Student: Which surface does this nanobody cover on its target, a DUF4136 domain-containing protein from Thalassospira?

Target: MKMVKIMMAGAMAMLLAACSTGPRVYTDADPAADFSRYRTFAFYESAGKSDEKYATLHGQRIEDAVSAALEARGYRVDINTPDILINYHLKTEEKTRTSPPVYYGGYYGYRSGMYVGWPGYVEPGYVDNYTEGTISVDMVDRRTDQMIWEGTAVGRIDSEFRNNPDQGVRKAVGAIFGKYPYVAGSSVPVIPAAQ

Starting nanobody: EVQLVESGGGVVQPGGSLRLSCVASRISFDIYDMAWYRQTPGNQRDWLATIFAGGSTAYADSVKGRFTVSRDNAKNTVYLQMNSLRPEDTALYYCRDYFYAYWGQGTLVTVSS

Folding the sequences together gives this model.
Amino acid sequence: MKMVKIMMAGAMAMLLAACSTGPRVYTDADPAADFSRYRTFAFYESAGKSDEKYATLHGQRIEDAVSAALEARGYRVDINTPDILINYHLKTEEKTRTSPPVYYGGYYGYRSGMYVGWPGYVEPGYVDNYTEGTISVDMVDRRTDQMIWEGTAVGRIDSEFRNNPDQGVRKAVGAIFGKYPYVAGSSVPVIPAAQ
Amino acid sequence: EVQLVESGGGVVQPGGSLRLSCVASRISFDIYDMAWYRQTPGNQRDWLATIFAGGSTAYADSVKGRFTVSRDNAKNTVYLQMNSLRPEDTALYYCRDYFYAYWGQGTLVTVSS
């Protein structure tokens, strides 16, 4: 008397959750810019203005996070005559990811006059809708009106972000400025990228 | 509530050394950028040095080569080793947390002959 046990255990699908990744970060710098000239910053009066509600609600969080990142590098706010003007943008986009059905085959074996096997089944496919967020930070030389540096972070907006948006914004801006190698008044990169 | 407490200030002669400490409470120290500033009366606080969460450091030109910032995450402590002190280094020294934007109360350093 042989009974095939149903393999139920792994019903706890959790495999992909372990693959959390930080935001994707892209940066670009004007190779002709002399970063030793910059010690102070301010935001454009129109920085972050958009018709989207998310841009309005998160504007102050982005400004606070960018200010903290620049101040940690020795820059100082000067609303009257800054060396650098900062603009930023927040965009969201709805995205769709699909997964195909997964087939788990059954099998038969015939040994000693008996069948040995268990039934196969099909795990249905799914559609995964999610929101992608993009934060871009632009640094402009106030005197020349030339962009000197830009950093962009792209990542998924999930329930953790929605529950604690201040930390989410700070993390994204921190990732952007993790690629910013300068300190106030110096053109020599002094902050190596983390390994 | 996060608290930052500076210590190690005192009176020292020119050319001397001091080591300042900043102890943080109620935060996970290893994920935050920490910095040292100083202030003389009537002036803004001047940035001196930052130690980033990843362990890299940055210094203002006025202290580069003389001051060294370091951290001990197990003790939630940031240090500022100040060497070759000058009378113009006389100030109230602050540590700062950039994530929550807290300041410490400061510790006084006096460099005089």
């Amino acid at each position: 008397m042989k009974m095939v046990k149903i393999m139920m255990a792994g019903a706890m699908a959790m495999l992909l959750a372990a693959c959390s990744t930080g935001p994707r970060v892209y940066t670009d710098a004007d190779p002709a810019a002399d970063f030793s000239r910059y010690r102070t910053f301010a935001f454009y009066e129109s920085a972050g203005k958009s018709d989207e509600k998310y841009a309005t609600l998160h504007g102050q969080r982005i400004e606070d996070a960018v200010s903290a990142a620049l101040e940690a590098r020795g820059y100082r706010v000067d609303i009257n005559t800054p060396d650098i003007l900062i603009n930023y943008h927040l965009k969201t986009e709805e995205k769709t990811r699909t997964s195909p059905p997964v087939y788990y085959g059954g099998y038969y074996g015939y040994r000693s006059g008996m069948y040995v096997g268990w039934p196969g089944y099909v795990e249905p496919g799914y559609v995964d809708n999610y929101t992608e967020g993009t934060i871009s930070v632009d640094m402009v030389d106030r005197r020349t009106d030339q962009m000197i540096w830009e950093g962009t972070a792209v990542g998924r907006i999930d329930s953790e972000f929605r529950n604690n948006p201040d930390q989410g914004v700070r993390k994204a801006v921190g990732a952007i400025f993790g690629k910013y190698p300068y300190v106030a008044g110096s053109s020599v990169p002094v902050i190596p990228a983390a390994q | 509530e996060v608290q930052l407490v500076e210590s190690g200030g005192g009176v020292v002669q020119p050319g001397g050394s001091l080591r300042l400490s900043c102890v943080a409470s109620r935060i996970s120290f290893d994920i935050y950028d920490m910095a040292w500033y100083r202030q003389t009366p009537g002036n803004q606080r001047d940035w001196l040095a930052t130690i980033f969460a990843g362990g890299s450091t940055a210094y203002a030109d006025s202290v580069k080569g003389r001051f060294t910032v370091s951290r001990d995450n197990a003790k939630n402590t940031v240090y500022l080793q100040m060497n070759s002190l000058r009378p113009e280094d006389t100030a109230l020294y602050y540590c700062r947390d950039y994530f929550y934007a807290y300041w410490g109360q400061g510790t006084l350093v006096t460099v005089s002959s």

Tutor: It covers a helical patch around target E71, A72, R73 and R170, plus nearby loops and the C-terminal tail. All structures and binding outcomes here are computed, not measured. Numbering runs sequentially along each chain, without an antibody scheme. Each candidate modifies the best design so far, the template.

Student: Binder Y100, in CDR3, has no steady target contact. What does Y100->D do?

Tutor: Predicted affinity increases, and this becomes the template. D100 has no steady partner either, so contacts don't explain the gain.

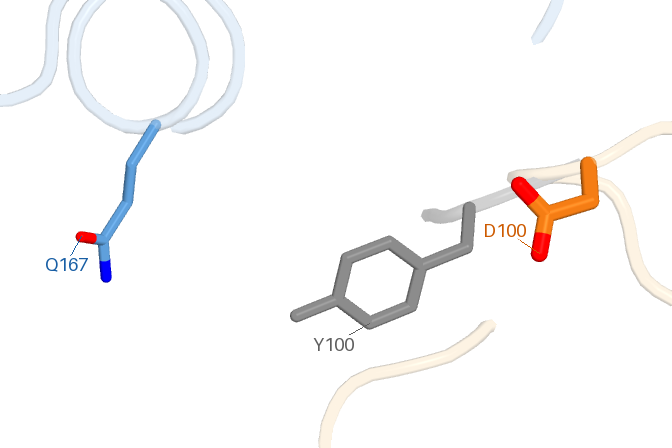
Y100->D is shown near target Q167, with the old side chain gray, the new one orange and target residues blue. In every panel, a dashed line is a polar contact in that particular model; a bond that most other predictions lack is treated as absent in the text.

Student: What about D33->N/F52->L/S56->P? D33 in CDR1 has no steady contact, while in CDR2, F52 rests on target A72 and R73, and S56 on P192 and A193.

Tutor: That brings a large predicted loss, with no reliable binding pose. Removing the aromatic ring or constraining the loop with proline could be responsible.

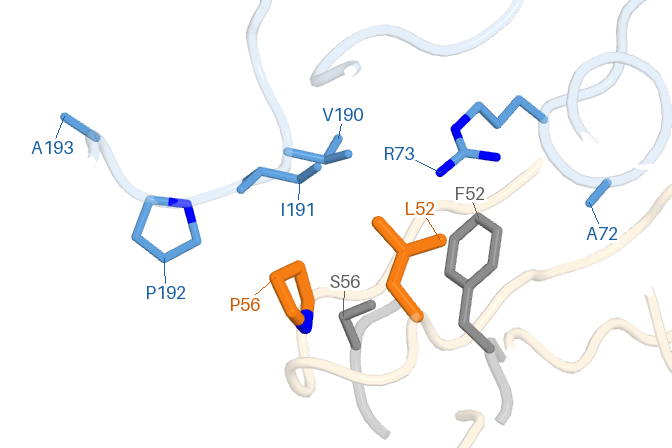
F52->L/S56->P is shown with target A72, R73 and V190 through A193.

Student: And F52->G/G54->L, changing that same ring and a CDR2 glycine without steady contacts?

Tutor: Predicted affinity decreases sharply, and the binder's placement becomes uncertain. Lost ring packing is a plausible cause, though the loop may also need glycine's flexibility at 54.

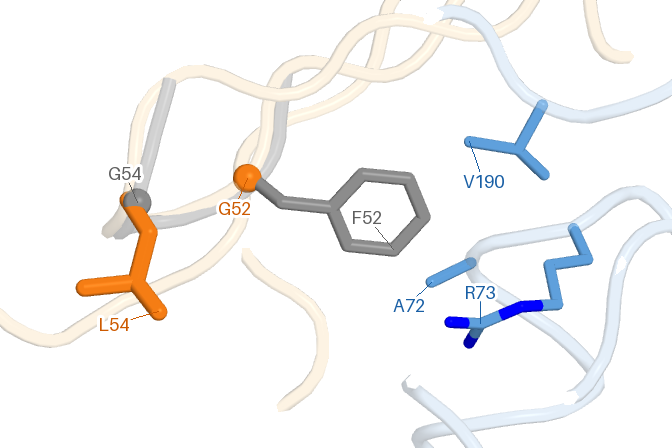
F52->G/G54->L is overlaid on the template's pose beside target A72, R73 and V190.

Student: G55 in CDR2 also lacks a steady partner. How does G55->E fare?

Tutor: Predicted affinity is about unchanged, so the template stays. The glutamate finds no lasting contact, which probably explains the indifference.

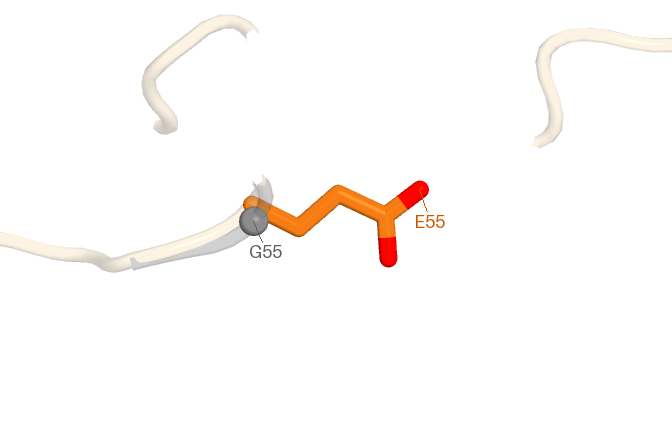
G55->E is shown with the template overlaid on the new pose and no target residue close enough to draw.

Student: F52->Q/A58->F replaces the ring against target A72 and R73, and a CDR2 alanine that grazes target V183. What happens?

Tutor: The result is a predicted loss. Q52 only brushes A72, while F58 lies against R73 and V183. The pose shifts, bringing binder D61 to target S186 and taking binder F99 off target R170. The new packing apparently fails to repay what is lost.

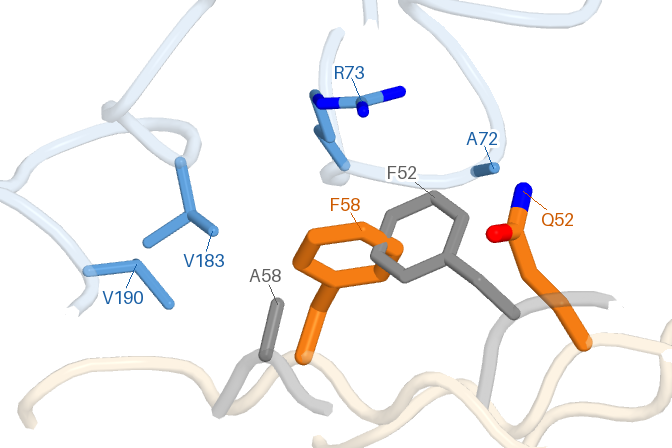
F52->Q/A58->F is shown with target A72, R73, V183 and V190.

Student: T50 in CDR2 sits against target A72 and hydrogen-bonds to its backbone. What about T50->N?

Tutor: This replacement alone causes a large predicted loss, leaving no dependable pose. Asparagine can also hydrogen-bond, so threonine's compact, branched shape probably matters here.

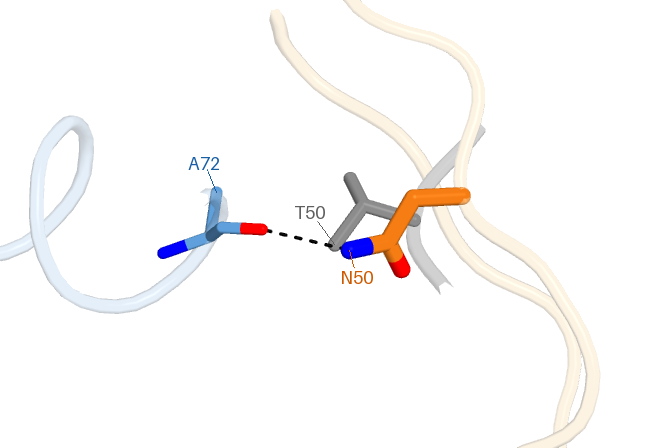
T50->N is shown beside target A72.

Student: And F52->W/R96->Y/F99->Q? F52 meets target A72 and R73; in CDR3, R96 forms a salt bridge with target E71 and F99 leans on target R170.

Tutor: Predicted affinity decreases steeply, and no convincing pose emerges. Losing the charge pair may hurt, but so may the bulkier ring or the polar residue at 99.

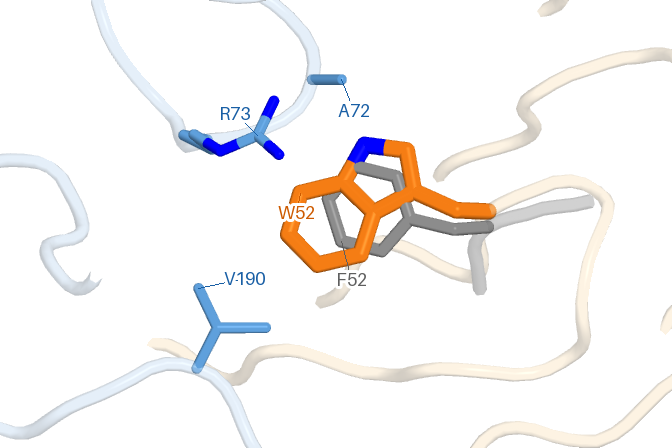
F52->W is overlaid on the template's pose near target A72, R73 and V190.

Student: What of Y98->F/F99->L in CDR3? Y98 rests on target E71 and A72 and hydrogen-bonds to the E71 backbone, while F99 touches target R170.

Tutor: There is a predicted gain, and both replacements join D100 in the template. F98 keeps the packing without the hydrogen bond, and L99 still meets R170. The hydroxyl seems dispensable, and leucine may suit arginine's aliphatic stem, but neither replacement can be credited alone.

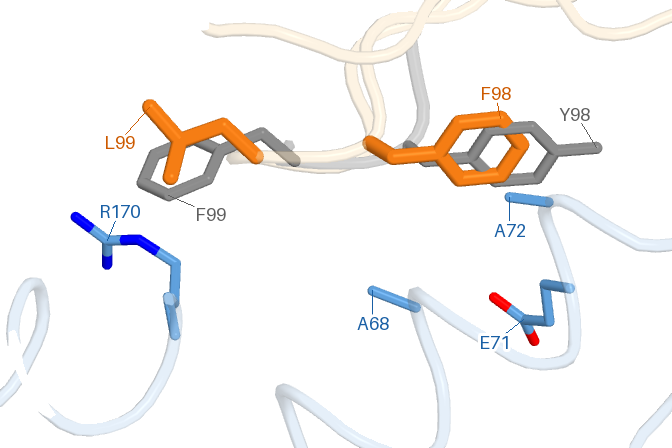
Y98->F/F99->L is shown with target A68, E71, A72 and R170.

Student: How about S56->M/T57->Y/A58->Y in CDR2? S56 now has no steady contact, T57 skims target V190 and I191, and A58 skims V183 and V190.

Tutor: The predicted loss is large. M56 reaches target P192, Y57 reaches A193, and Y58 lies against R73 and V183 while hydrogen-bonding to the A72 and G74 backbones. The pose shifts, so these bulky residues may win contacts at the expense of overall fit.

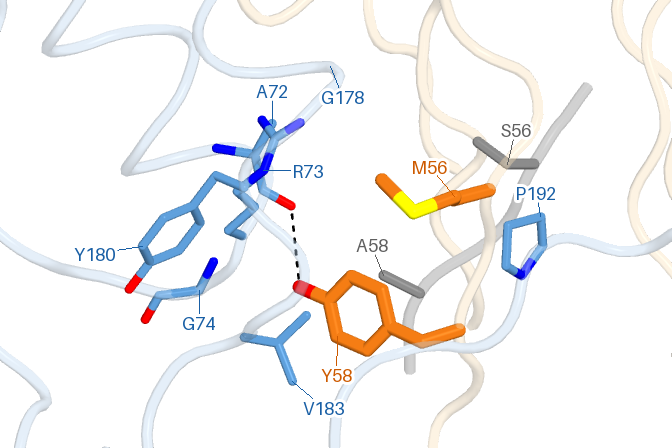
S56->M/A58->Y is shown with target residues including A72, R73, G74, V183 and P192.

Student: In this template, F52 rests on target R73. What does F52->Y do by itself?

Tutor: Predicted affinity decreases, although Y52 keeps R73, reaches target A193 and hydrogen-bonds to the A72 backbone. Perhaps that bond doesn't repay the cost of stripping water from the hydroxyl.

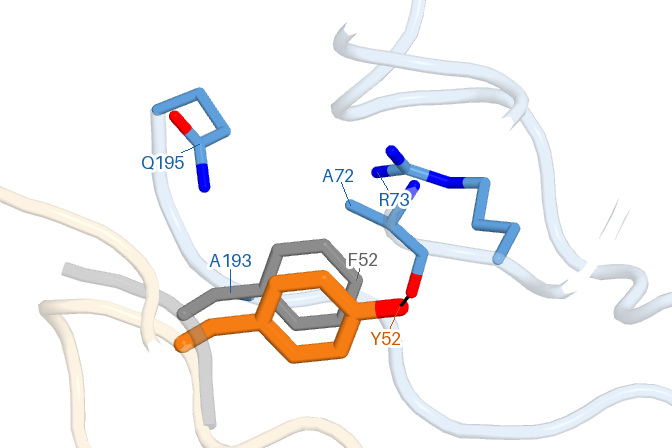
F52->Y is shown with target A72, R73, A193 and Q195.

Student: And F52->Y/T57->F, which also replaces the threonine lightly touching target V190 and I191?

Tutor: It is another predicted loss against the template. Y52 contacts target A72 and R73 and makes the same backbone bond, F57 meets I191, and binder F98 gains target A68. The added packing seemingly cannot offset the tyrosine.

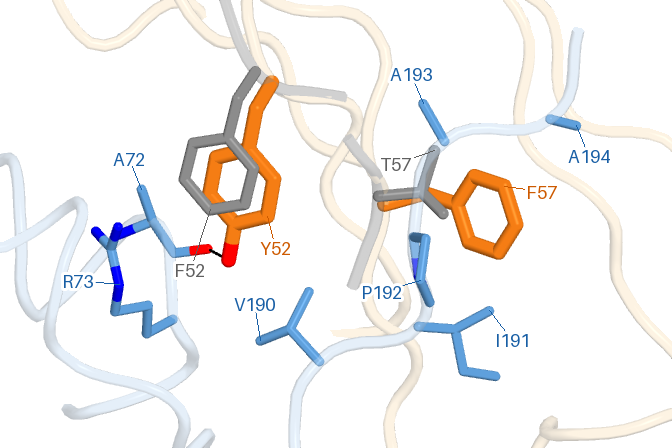
F52->Y/T57->F is shown with target A72, R73 and V190 through A194.

Student: What about I31->D/M34->V/F98->A? The two CDR1 residues have no steady contacts, and F98 lies against target E71 and A72.

Tutor: Predicted affinity increases, and all three enter the template. The pose shifts, and A98 forms a backbone-to-backbone hydrogen bond with target A69. Binder A35 and Y37 gain packing against target A72 and E71 respectively, though T50 loses its packing with A72 and binder E1 nears the like-charged target D166. A smaller residue at 98 may let CDR3 approach the helix, but the CDR1 replacements could contribute too.

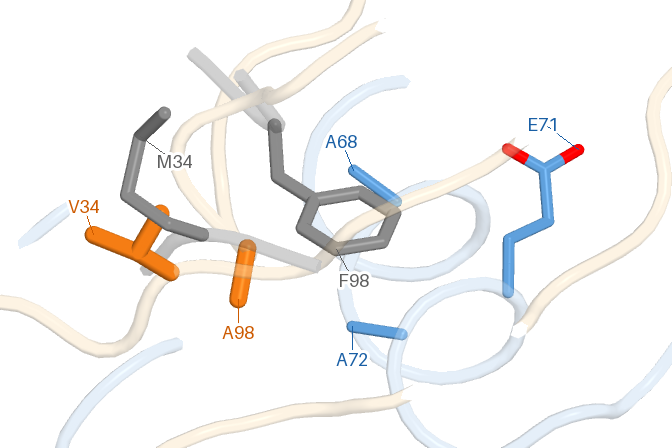
M34->V/F98->A is shown with target A68, E71 and A72.

Student: How does F52->H/A53->G/L99->D fare? F52 now touches target R73 and V190, neighboring A53 has no steady partner, and L99 covers target R170, V173 and G174.

Tutor: A large predicted loss follows, without a trustworthy pose. Despite the nearby arginine, aspartate probably suits this largely nonpolar spot poorly, and the CDR2 replacements may share the blame.

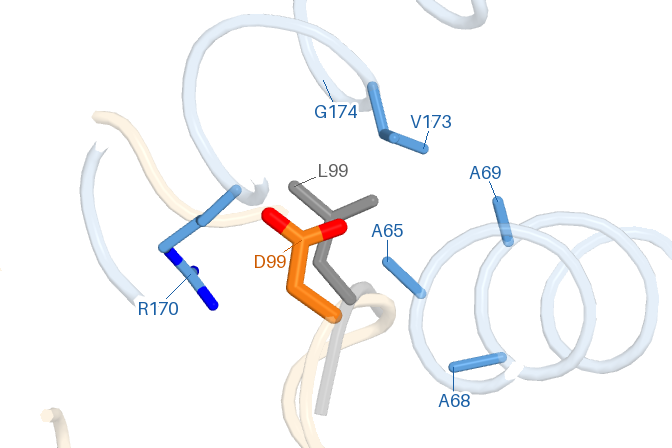
L99->D is overlaid on the template's pose among target residues including R170, V173 and G174.

Student: And S56->A/L99->P? S56 now hydrogen-bonds to the target I191 backbone, and L99 occupies that same spot.

Tutor: Predicted affinity holds roughly level, so the template stands. A56 just grazes target V190, while P99 keeps leucine's contacts and adds target A65. Binder A98 loses its bond to A69, so extra packing may balance lost hydrogen bonds.

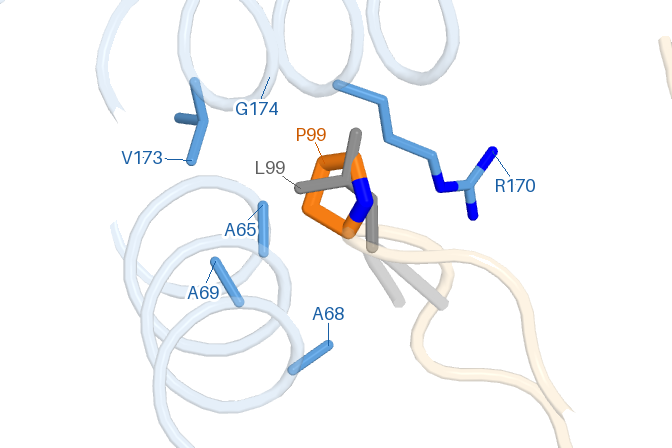
L99->P is shown with target A65, A68, A69, R170, V173 and G174.

Student: What about S56->I/D97->Y? Besides the serine's bond to target I191, D97 in CDR3 has a salt bridge with target R170.

Tutor: There is essentially no predicted change, and the template is kept. I56 rests on target V190 and I191, Y97 has no steady contact, and binder L99 gains target A69. Nonpolar packing may compensate for the lost polar links, or those may contribute little.

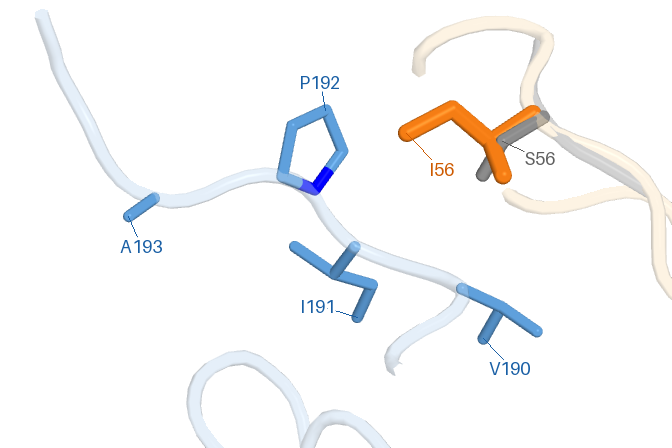
S56->I is shown with target V190, I191, P192 and A193.

Student: Which design is best overall?

Tutor: The one carrying I31->D/M34->V/Y98->A/F99->L/Y100->D, which shows a large predicted gain over the start and a confidently modelled interface.

Its sequence: EVQLVESGGGVVQPGGSLRLSCVASRISFDDYDVAWYRQTPGNQRDWLATIFAGGSTAYADSVKGRFTVSRDNAKNTVYLQMNSLRPEDTALYYCRDALDAYWGQGTLVTVSS

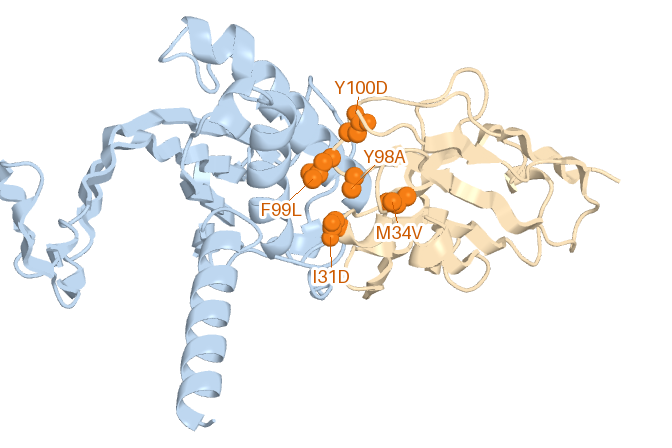
The whole final complex is shown with the target pale blue, the binder pale orange and side chains that differ from the start as orange spheres.

Student: So what does this target want from a binder?

Tutor: The predictions favor a close fit against the helix around target A72, whose backbone hydrogen-bonds with binder Y37, W47 and T50. Binder R96 pairs with target E71, and binder Q44 and D46 engage target R76, though none of those three is varied alone.

In CDR2, they favor threonine at 50 and phenylalanine at 52, against target R73. Every candidate replacing F52 shows a predicted loss, although only tyrosine is tried by itself. In CDR3, the favored combination is a small residue at 98, a nonpolar one at 99 facing target R170, V173 and G174, and aspartate at 100. Positions 55, 56 and 97 appear more tolerant.

Judging from combined replacements, the predictions discourage bulky aromatics at 58 and polar or charged residues at 99. Extra contacts alone do not ensure a predicted gain.